# Shaping a minibinder for a Staphylococcus rostri nitroreductase

How does a small helical protein grip a surface where oily aromatic rings lie among charged and polar side chains? Covering the rings shields them from water, but any polar group buried along the way needs a new partner. That is the problem posed by this largely helical site on the nitroreductase of Staphylococcus rostri.

Target sequence: MTMSESILRQRHSVRSFLDKPIDNETIQSIIADAHLAPSWCNTQPWKVYIATGNLAKKLCKTHYDNTLHTQSWCEIPPPQDNDWNTTTAVNRQGWFHTIASLDNKNKTALFDMNSNNFNAPVIIYITAPAKATAYSYYDIGAFGYGITLSAYEHNIGSIPAYEFIRYPHEIRAVFDIPEDEKILLGIGLGYPDDHPINSIHRTTGRVPIESMMTIKEN

Starting binder, 88 residues: GLEEVVQDFVDDAEEAIKIGARPLIVHMLRGMAEFIPELKEPKYRELLDEVEKKLKEFKKRLEEMGEEAMVKSVDFLLSQVETVKAKQ

Structure prediction before any mutation:
Amino acid sequence: MTMSESILRQRHSVRSFLDKPIDNETIQSIIADAHLAPSWCNTQPWKVYIATGNLAKKLCKTHYDNTLHTQSWCEIPPPQDNDWNTTTAVNRQGWFHTIASLDNKNKTALFDMNSNNFNAPVIIYITAPAKATAYSYYDIGAFGYGITLSAYEHNIGSIPAYEFIRYPHEIRAVFDIPEDEKILLGIGLGYPDDHPINSIHRTTGRVPIESMMTIKEN
Amino acid sequence: GLEEVVQDFVDDAEEAIKIGARPLIVHMLRGMAEFIPELKEPKYRELLDEVEKKLKEFKKRLEEMGEEAMVKSVDFLLSQVETVKAKQ
């Protein structure tokens, strides 16, 4: 990685990984970095449950079976049709047009990889307090993004995805997660391989900054 | 717009069924489930009719393929189309 550009501009989602483990000390370092995220009154409303090795492989296989045979749900409801305003609805439609424009080979690969948790060598599940408020979710978002940035600094690719948490029973079967915590998001980590799917981020755009920003001096 | 997104999911589901790409089928049906409820205005009635026709074709094909879970997903989608039409 070159250091000529900001890490914020270089970091991207990685969806295909080498079959190479990440040592526990590196994982712990990444979590320690992310744990420095600010939060409302320093409440630190995040907890993580991390699968590596054979457990991560088992979770990927179990996820594939669930994709084919089980109706998904999440402990924290995803947005519904009435939750989108005009701006977010248009952006969401644009995202799906971008995915629909992928050639069939990359489209098939993307959804095959989603279905097996990207065969991620490490899977991090992030929970929120069952009685979380909007600002707790904001805080946990900063923590999760910190994981992706710290991973990048270690030459480790990451993929945060709702897909990891579509079958909460597969996660609770392997971790003793208290009932006062709800599973919010998953992040896969691994050393990137050279699969073309790791470059699809180059087609994902952002709205012009002037459409989302107002600066006033008076 | 919304019509193009829904049409894209239908077209991709049809192709995925044709080639037997099972995870792609699942995800395209999920996409339809997210967007069909948004087709609330009467101007979408023709699109809903076309979607309903395609879903019935998909159901028959998925039954022939033995895809019981996917057939249930299509039944759910057909019920969504009926609900949206009733509210127009």
């Amino acid at each position: 990685m070159t250091m000529s550009e900001s890490i914020l501009r270089q970091r991207h989602s990685v969806r295909s990984f080498l079959d190479k483990p990440i040592d526990n000390e590196t994982i712990q370092s990444i979590i320690a970095d992310a744990h420095l995220a600010p939060s409302w009154c320093n409440t630190q409303p995040w907890k993580v449950y991390i699968a590596t090795g054979n457990l991560a492989k088992k979770l990927c296989k179990t996820h594939y079976d669930n994709t084919l045979h089980t109706q998904s749900w999440c402990e924290i409801p995803p947005p519904q049709d009435n939750d989108w305003n005009t701006t977010t609805a248009v952006n969401r439609q644009g995202w799906f047009h971008t995915i629909a424009s992928l050639d069939n080979k990359n489209k098939t690969a993307l959804f095959d990889m989603n279905s097996n948790n990207f065969n991620a060598p490490v899977i991090i599940y992030i929970t929120a307090p069952a009685k979380a408020t909007a600002y707790s979710y904001y805080d946990i978002g900063a923590f999760g993004y910190g994981i992706t940035l710290s991973a990048y600094e270690h030459n480790i690719g990451s993929i945060p995805a709702y897909e990891f948490i579509r079958y909460p029973h597969e996660i609770r079967a392997v971790f003793d997660i208290p009932e006062d915590e709800k599973i919010l998001l998953g992040i896969g980590l691994g050393y990137p391989d050279d699969h073309p799917i790791n470059s699809i981020h180059r087609t994902t755009g952002r709205v012009p900054i002037e459409s989302m920003m107002t600066i006033k001096e008076n | 717009g919304l019509e193009e997104v829904v049409q894209d999911f239908v077209d991709d589901a049809e192709e995925a069924i044709k080639i037997g790409a099972r995870p792609l089928i699942v995800h395209m049906l999920r996409g339809m489930a997210e967007f069909i409820p948004e087709l609330k205005e009467p101007k979408y009635r023709e699109l809903l009719d076309e979607v309903e026709k395609k879903l019935k074709e998909f159901k028959k094909r998925l039954e022939e393929m033995g895809e019981e879970a996917m057939v249930k997903s299509v039944d759910f989608l057909l019920s969504q189309v009926e609900t949206v039409k009733a509210k127009q």

Every structure and binding outcome here comes from computation, and none from experiment. Each mutant changes a binder residue in the working design, meaning the best design so far, and is compared with that design.

## E38→D

Q: What happens when E38→D shortens an acidic side chain in binder helix 2?

A: The modelled interaction gets much weaker. Glutamate lies against target D81 and forms a salt bridge with target R92, whereas the aspartate mutant cannot be placed reliably. Since the charge is unchanged, reach may be what matters. E38 stays.

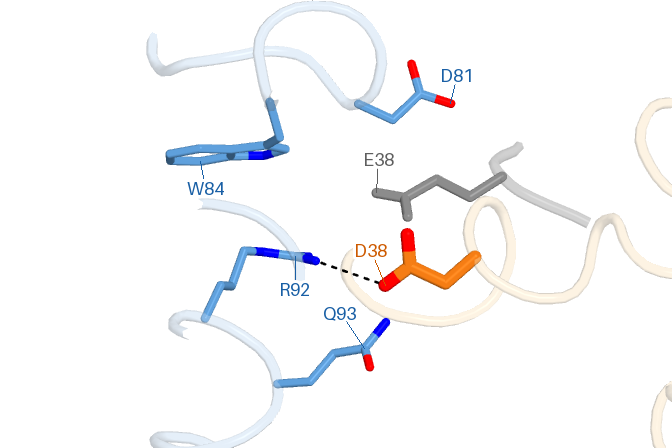
E38→D, with the old side chain in gray, the new one in orange and target D81, W84, R92 and Q93 in blue. These views use one predicted model apiece and draw its polar contacts as dashes; some don't hold up in repeat predictions, and the text doesn't count them.

## M28→Y

Q: How does M28→Y, which puts an aromatic ring into helix 2, fare?

A: The predicted effect is strongly negative. Methionine rests against target F111, and with tyrosine no dependable complex emerges. A flexible chain can plausibly mould itself to that ring in a way a rigid, bulky phenol cannot. The working design keeps M28.

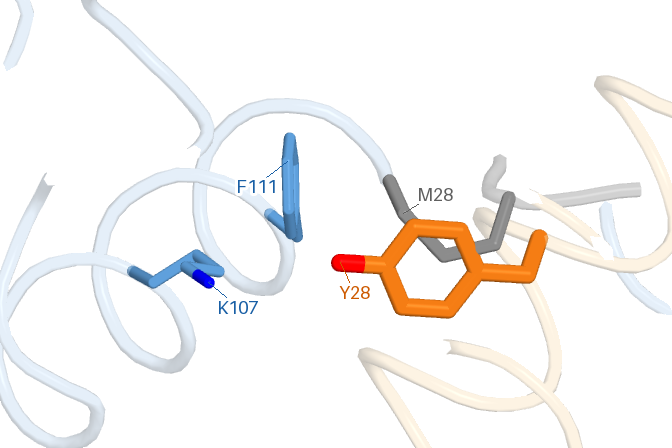
M28→Y beside target K107 and F111.

## P23→S

Q: What follows when P23→S replaces a helix 2 proline with a small polar residue?

A: Predicted affinity is about the same. Proline fits against target Y64, D112 and S115. Serine gives up Y64, still touches D112, and hydrogen-bonds to D112 and S115, so polar bonding seems to compensate for lost packing. The change is not carried forward.

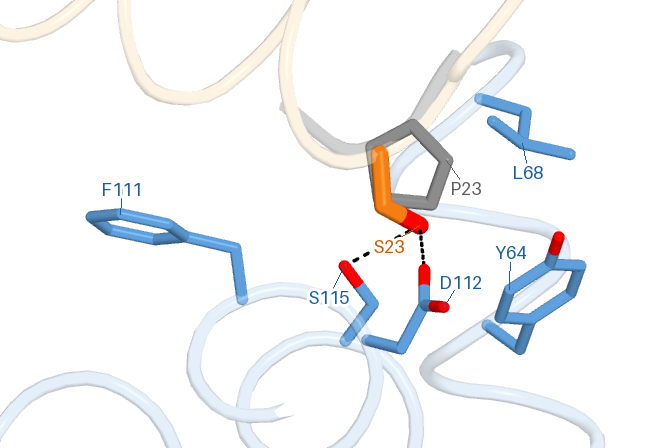
P23→S among target Y64, L68, F111, D112 and S115.

## E4→R

Q: Does reversing a charge in helix 1, with E4→R, matter?

A: The predicted effect is neutral. Arginine touches target H97 as glutamate does and adds a hydrogen bond to it, while binder D8 loses its own bond to that histidine. This looks like an exchange of partners with no net gain, and E4 remains.

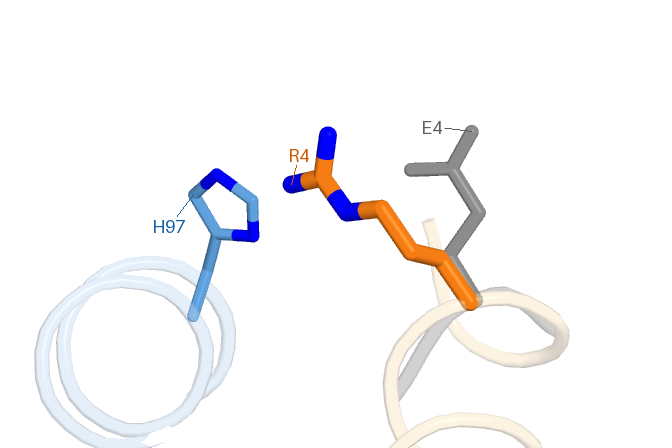
E4→R next to target H97.

## K40→R

Q: K40→R swaps one basic residue for another in a binder loop. What is the result?

A: The modelled interaction is essentially unchanged. Arginine preserves lysine's salt bridge with target D81 but drops the hydrogen bond to target N82, suggesting that the charge pairing matters more. Lysine is retained.

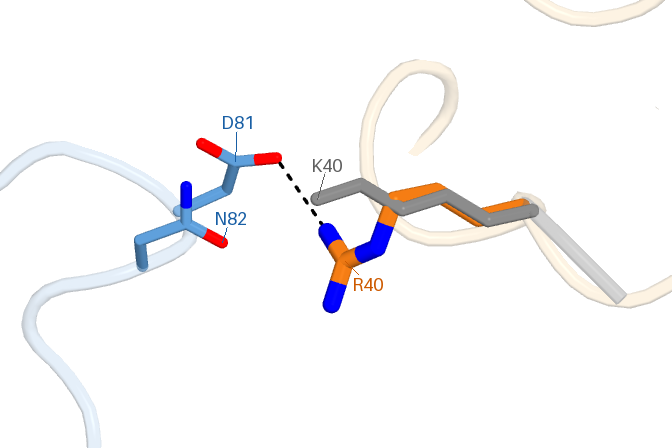
K40→R with target D81 and N82.

## H27→Y

Q: What does a larger ring in helix 2, H27→Y, do?

A: It is expected to enhance affinity. Histidine contacts only target F111. Tyrosine keeps that contact and extends to target T67, N114, S115 and E163, hydrogen-bonding to E163 and the S115 backbone. Binder R30 loses its salt bridge with E163, a cost apparently outweighed by a ring that fills space and satisfies polar neighbours. Y27 enters the working design.

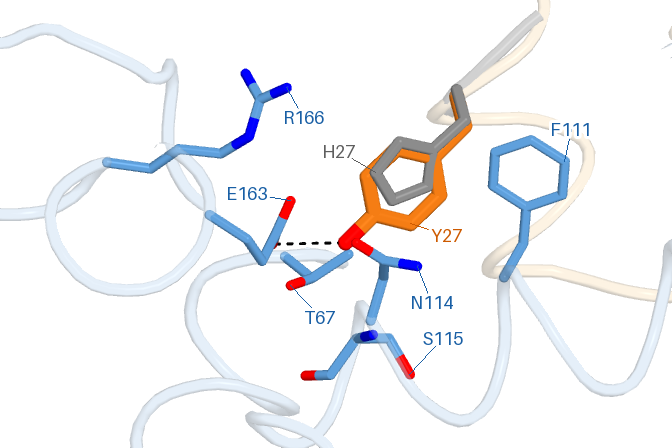
H27→Y among target T67, F111, N114, S115, E163 and R166.

## G31→D

Q: Suppose G31→D gives a helix 2 glycine an acidic side chain. What then?

A: This is expected to reduce affinity greatly. Glycine has no persistent target contact, and the mutant has no trustworthy bound arrangement. Target F96 is nearby, so aspartate may crowd the ring or bury a charge against it. G31 stays.

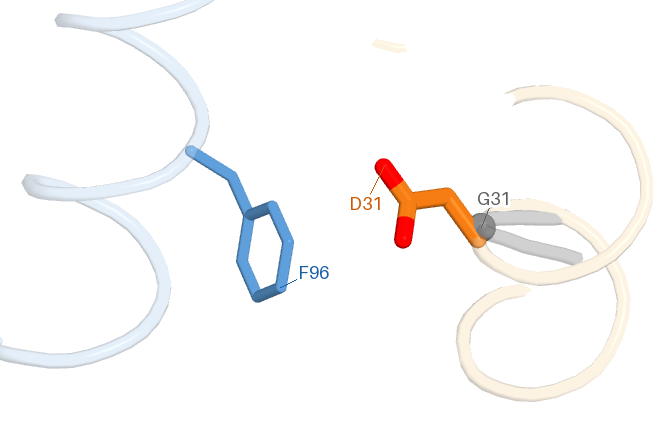
G31→D laid onto the earlier design's pose, near target F96.

## R22→E

Q: How does the design respond to R22→E, a charge reversal in helix 2?

A: The modelled interaction becomes far weaker. Arginine leans on target L68, while the glutamate mutant's placement is uncertain. Arginine has no salt bridge to the target here, so the loss could reflect either its long chain's packing or broader electrostatics. R22 is kept.

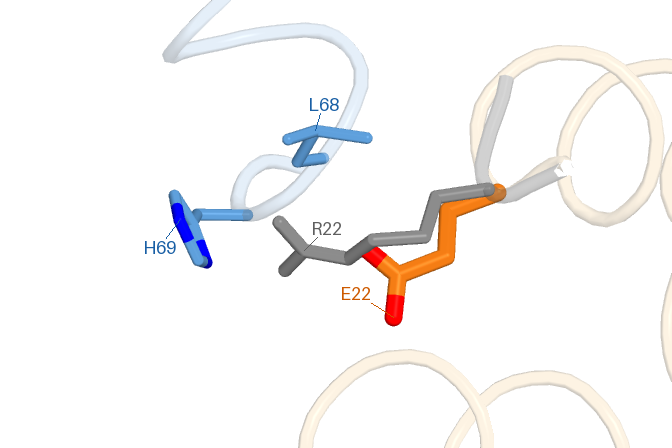
R22→E laid onto the earlier design's pose, beside target L68 and H69.

## A16→G

Q: What comes of removing a methyl group from helix 1 with A16→G?

A: The predicted effect is positive. Neither residue steadily touches the target, but binder P23 regains packing against target D112, and binder L24 against target K107, as in the starting design. A small adjustment between the binder's helices may be responsible. G16 is carried forward with Y27.

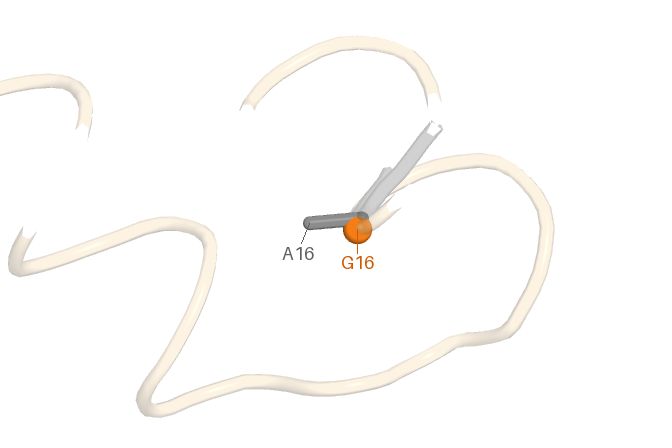
A16→G, with no target residue close enough to draw.

## R61→K

Q: Does R61→K, in helix 3, make a difference?

A: Expected affinity holds about level. Neither side chain makes a lasting contact with the target, and the positive charge is conserved, so the interface presumably has little to respond to. R61 remains.

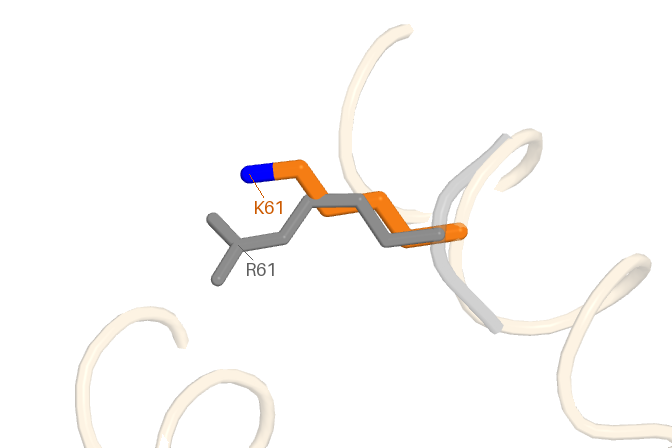
R61→K, with no target residue within drawing range.

## E82→A

Q: And if E82→A removes a charge from helix 4?

A: The modelled interaction is about as strong as before. Glutamate and alanine alike sit away from the target, so this charge appears to contribute little to recognition. The working design keeps E82.

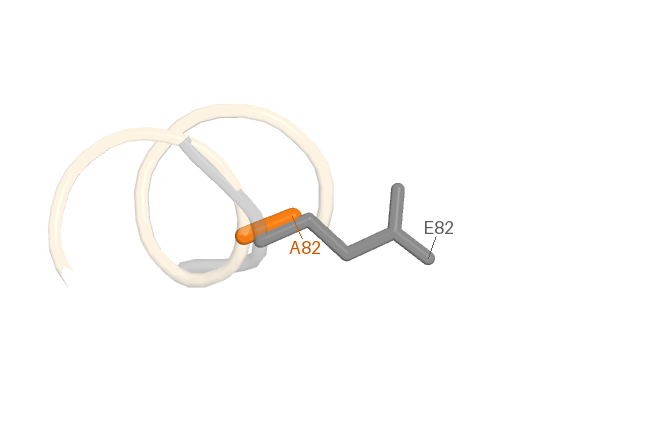
E82→A, with no target residue near enough to show.

## P23→H

Q: What is the effect of P23→H, which brings an imidazole ring into helix 2?

A: It is expected to reduce affinity. In the working design, proline sits against target D112 and S115. Histidine touches target Y64, T67, L68 and S115 and hydrogen-bonds to the Y64 backbone, but leaves D112. Wider contact need not mean better fit, and the ring may be too large here. Proline stays.

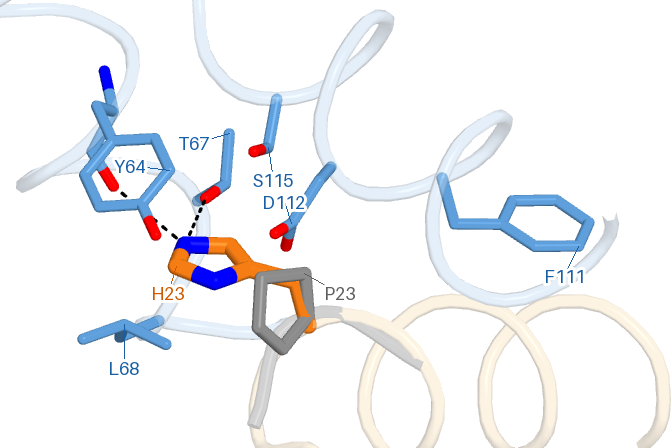
P23→H among target Y64, T67, L68, F111, D112 and S115.

## M28→A

Q: M28→A trims a helix 2 side chain to a methyl group. How does that turn out?

A: The modelled interaction weakens sharply. Alanine loses methionine's contact with target F111. Binder Y27 also stops packing against target T67 and N114, as does binder D12 against target K107. New contacts, from binder P23, Y27 and R30 to target F111, F96 and R166 respectively, do not compensate. Taken with the tyrosine mutant, this suggests a need for both length and flexibility, and M28 is retained.

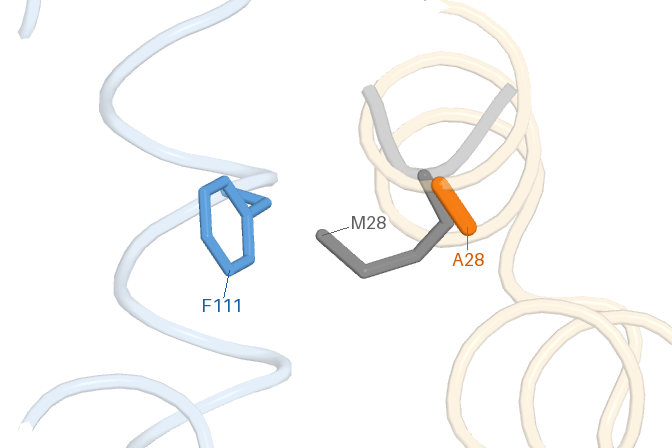
M28→A beside target F111.

## F9→V

Q: What if F9→V exchanges an aromatic residue in helix 1 for a smaller hydrophobic one?

A: A large drop in affinity is predicted. Phenylalanine meets target F96, and the valine mutant yields no convincing complex. Being hydrophobic is apparently not enough, as valine probably lacks the reach and flat surface to engage that ring. F9 stays.

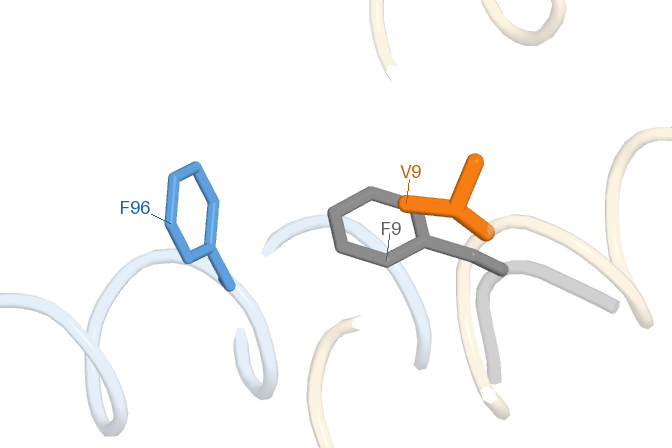
F9→V next to target F96.

## P23→G

Q: How does helix 2 take P23→G, which removes the side chain altogether?

A: The predicted effect is negative, and large. Proline's packing against target D112 and S115 gives way to a faint brush with target F111 and D112. Binder Y27 loses its contact with target T67 and its bond to the S115 backbone. Binder V26 gains target L68, and binder R30 gains a bond to the T67 backbone and a salt bridge with target E163, without making up the loss. Glycine may leave this stretch poorly seated, and P23 remains.

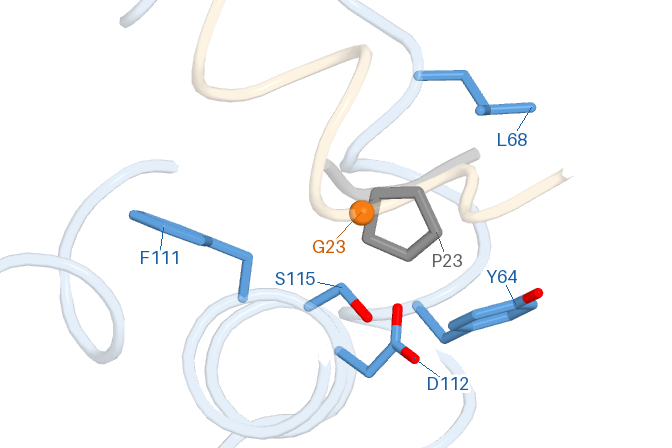
P23→G among target Y64, L68, F111, D112 and S115.

## F35→Y

Q: F35→Y adds a hydroxyl to a ring in helix 2. What does it do?

A: It is expected to reduce affinity severely. Phenylalanine nestles against target R92 and F96, while the tyrosine mutant cannot be positioned with confidence. The hydroxyl may clash or be buried without a partner, unlike that of binder Y27. F35 is kept.

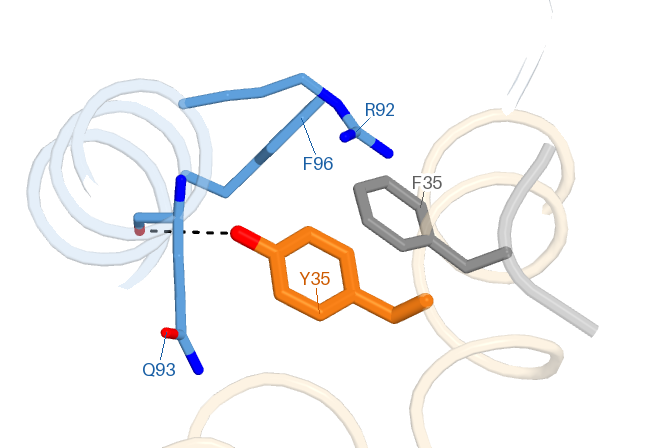
F35→Y with target R92, Q93 and F96.

## E15→M

Q: What happens when E15→M replaces a helix 1 acid with a flexible nonpolar chain?

A: The modelled interaction gets stronger. Glutamate only grazes target N104, whereas methionine settles against it, although binder L24 loses its contact with target K107. An uncharged chain probably pays less to shed water as it approaches the target. M15 joins the working design.

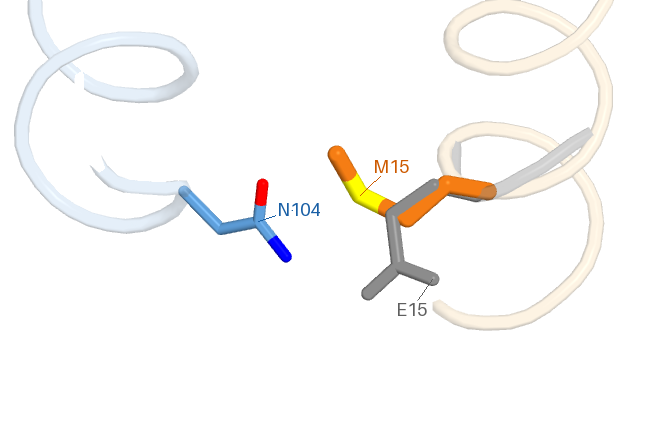
E15→M beside target N104.

## P23→V

Q: How does P23→V, a branched residue of similar size in helix 2, compare?

A: Predicted affinity falls steeply. Proline lies against target D112 and S115, but valine gives no reliable bound structure to inspect. Across the mutants at this position, the likeliest reading is a tight site that accepts proline's compact ring or serine's hydrogen bonds, with glycine too slight, histidine too large and valine awkwardly branched. Serine, however, is tested only in the starting design. P23 stays.

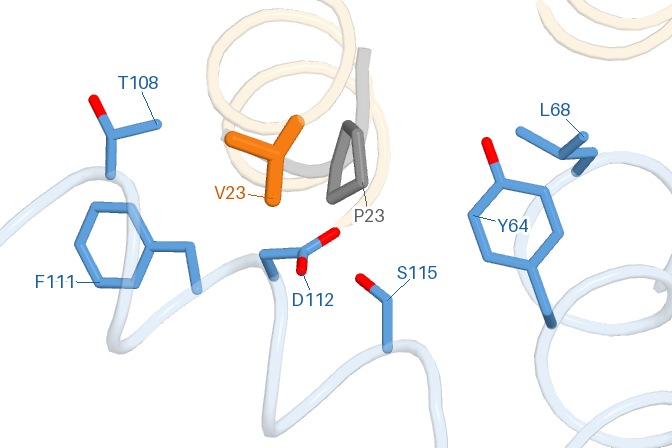
P23→V among target Y64, L68, T108, F111, D112 and S115.

## The resulting design

The best design overall carries E15→M/A16→G/H27→Y. Its modelled interaction is far stronger than that of the starting binder, and its interface is predicted with confidence.

Final sequence: GLEEVVQDFVDDAEMGIKIGARPLIVYMLRGMAEFIPELKEPKYRELLDEVEKKLKEFKKRLEEMGEEAMVKSVDFLLSQVETVKAKQ

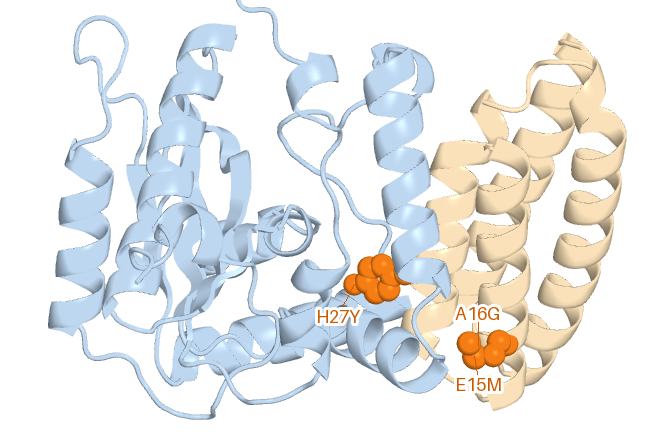
The whole final complex, with the target in pale blue, the binder in pale orange and side chains that differ from the start as orange spheres.

## What this target wants from a binder

The predictions favor a hydrophobic centre, supplied by binder helices 1 and 2, over target F96 and F111. Binder F9 and F35 meet F96 with plain aromatic rings, while binder L24 and the long, flexible M28 cover F111. At binder position 27 they favor tyrosine, which joins this packing to hydrogen bonds with target E163 and the backbone of target S115. Next to target D112 and S115, binder position 23 suits proline, with serine a possible alternative.

Around that centre, the models favor side chains with reach: binder E38 for target R92, binder R22 for target L68 and binder M15 for target N104. Either lysine or arginine at binder position 40 pairs with target D81. Salt bridges from binder D12 to target K107 and from binder E34 to target R92 are also present, though no mutant tests them directly. Glycine is favored at binder position 16, apparently for an indirect reason, while the changes tried at binder positions 4, 61 and 82 make little difference.

On the binder, the predictions argue against shortening F9, M28 or E38, placing tyrosine at 28 or 35, introducing an acid at 22 or 31, and putting glycine, valine or histidine at 23. At this site, even a chemically conservative change can carry a large predicted cost.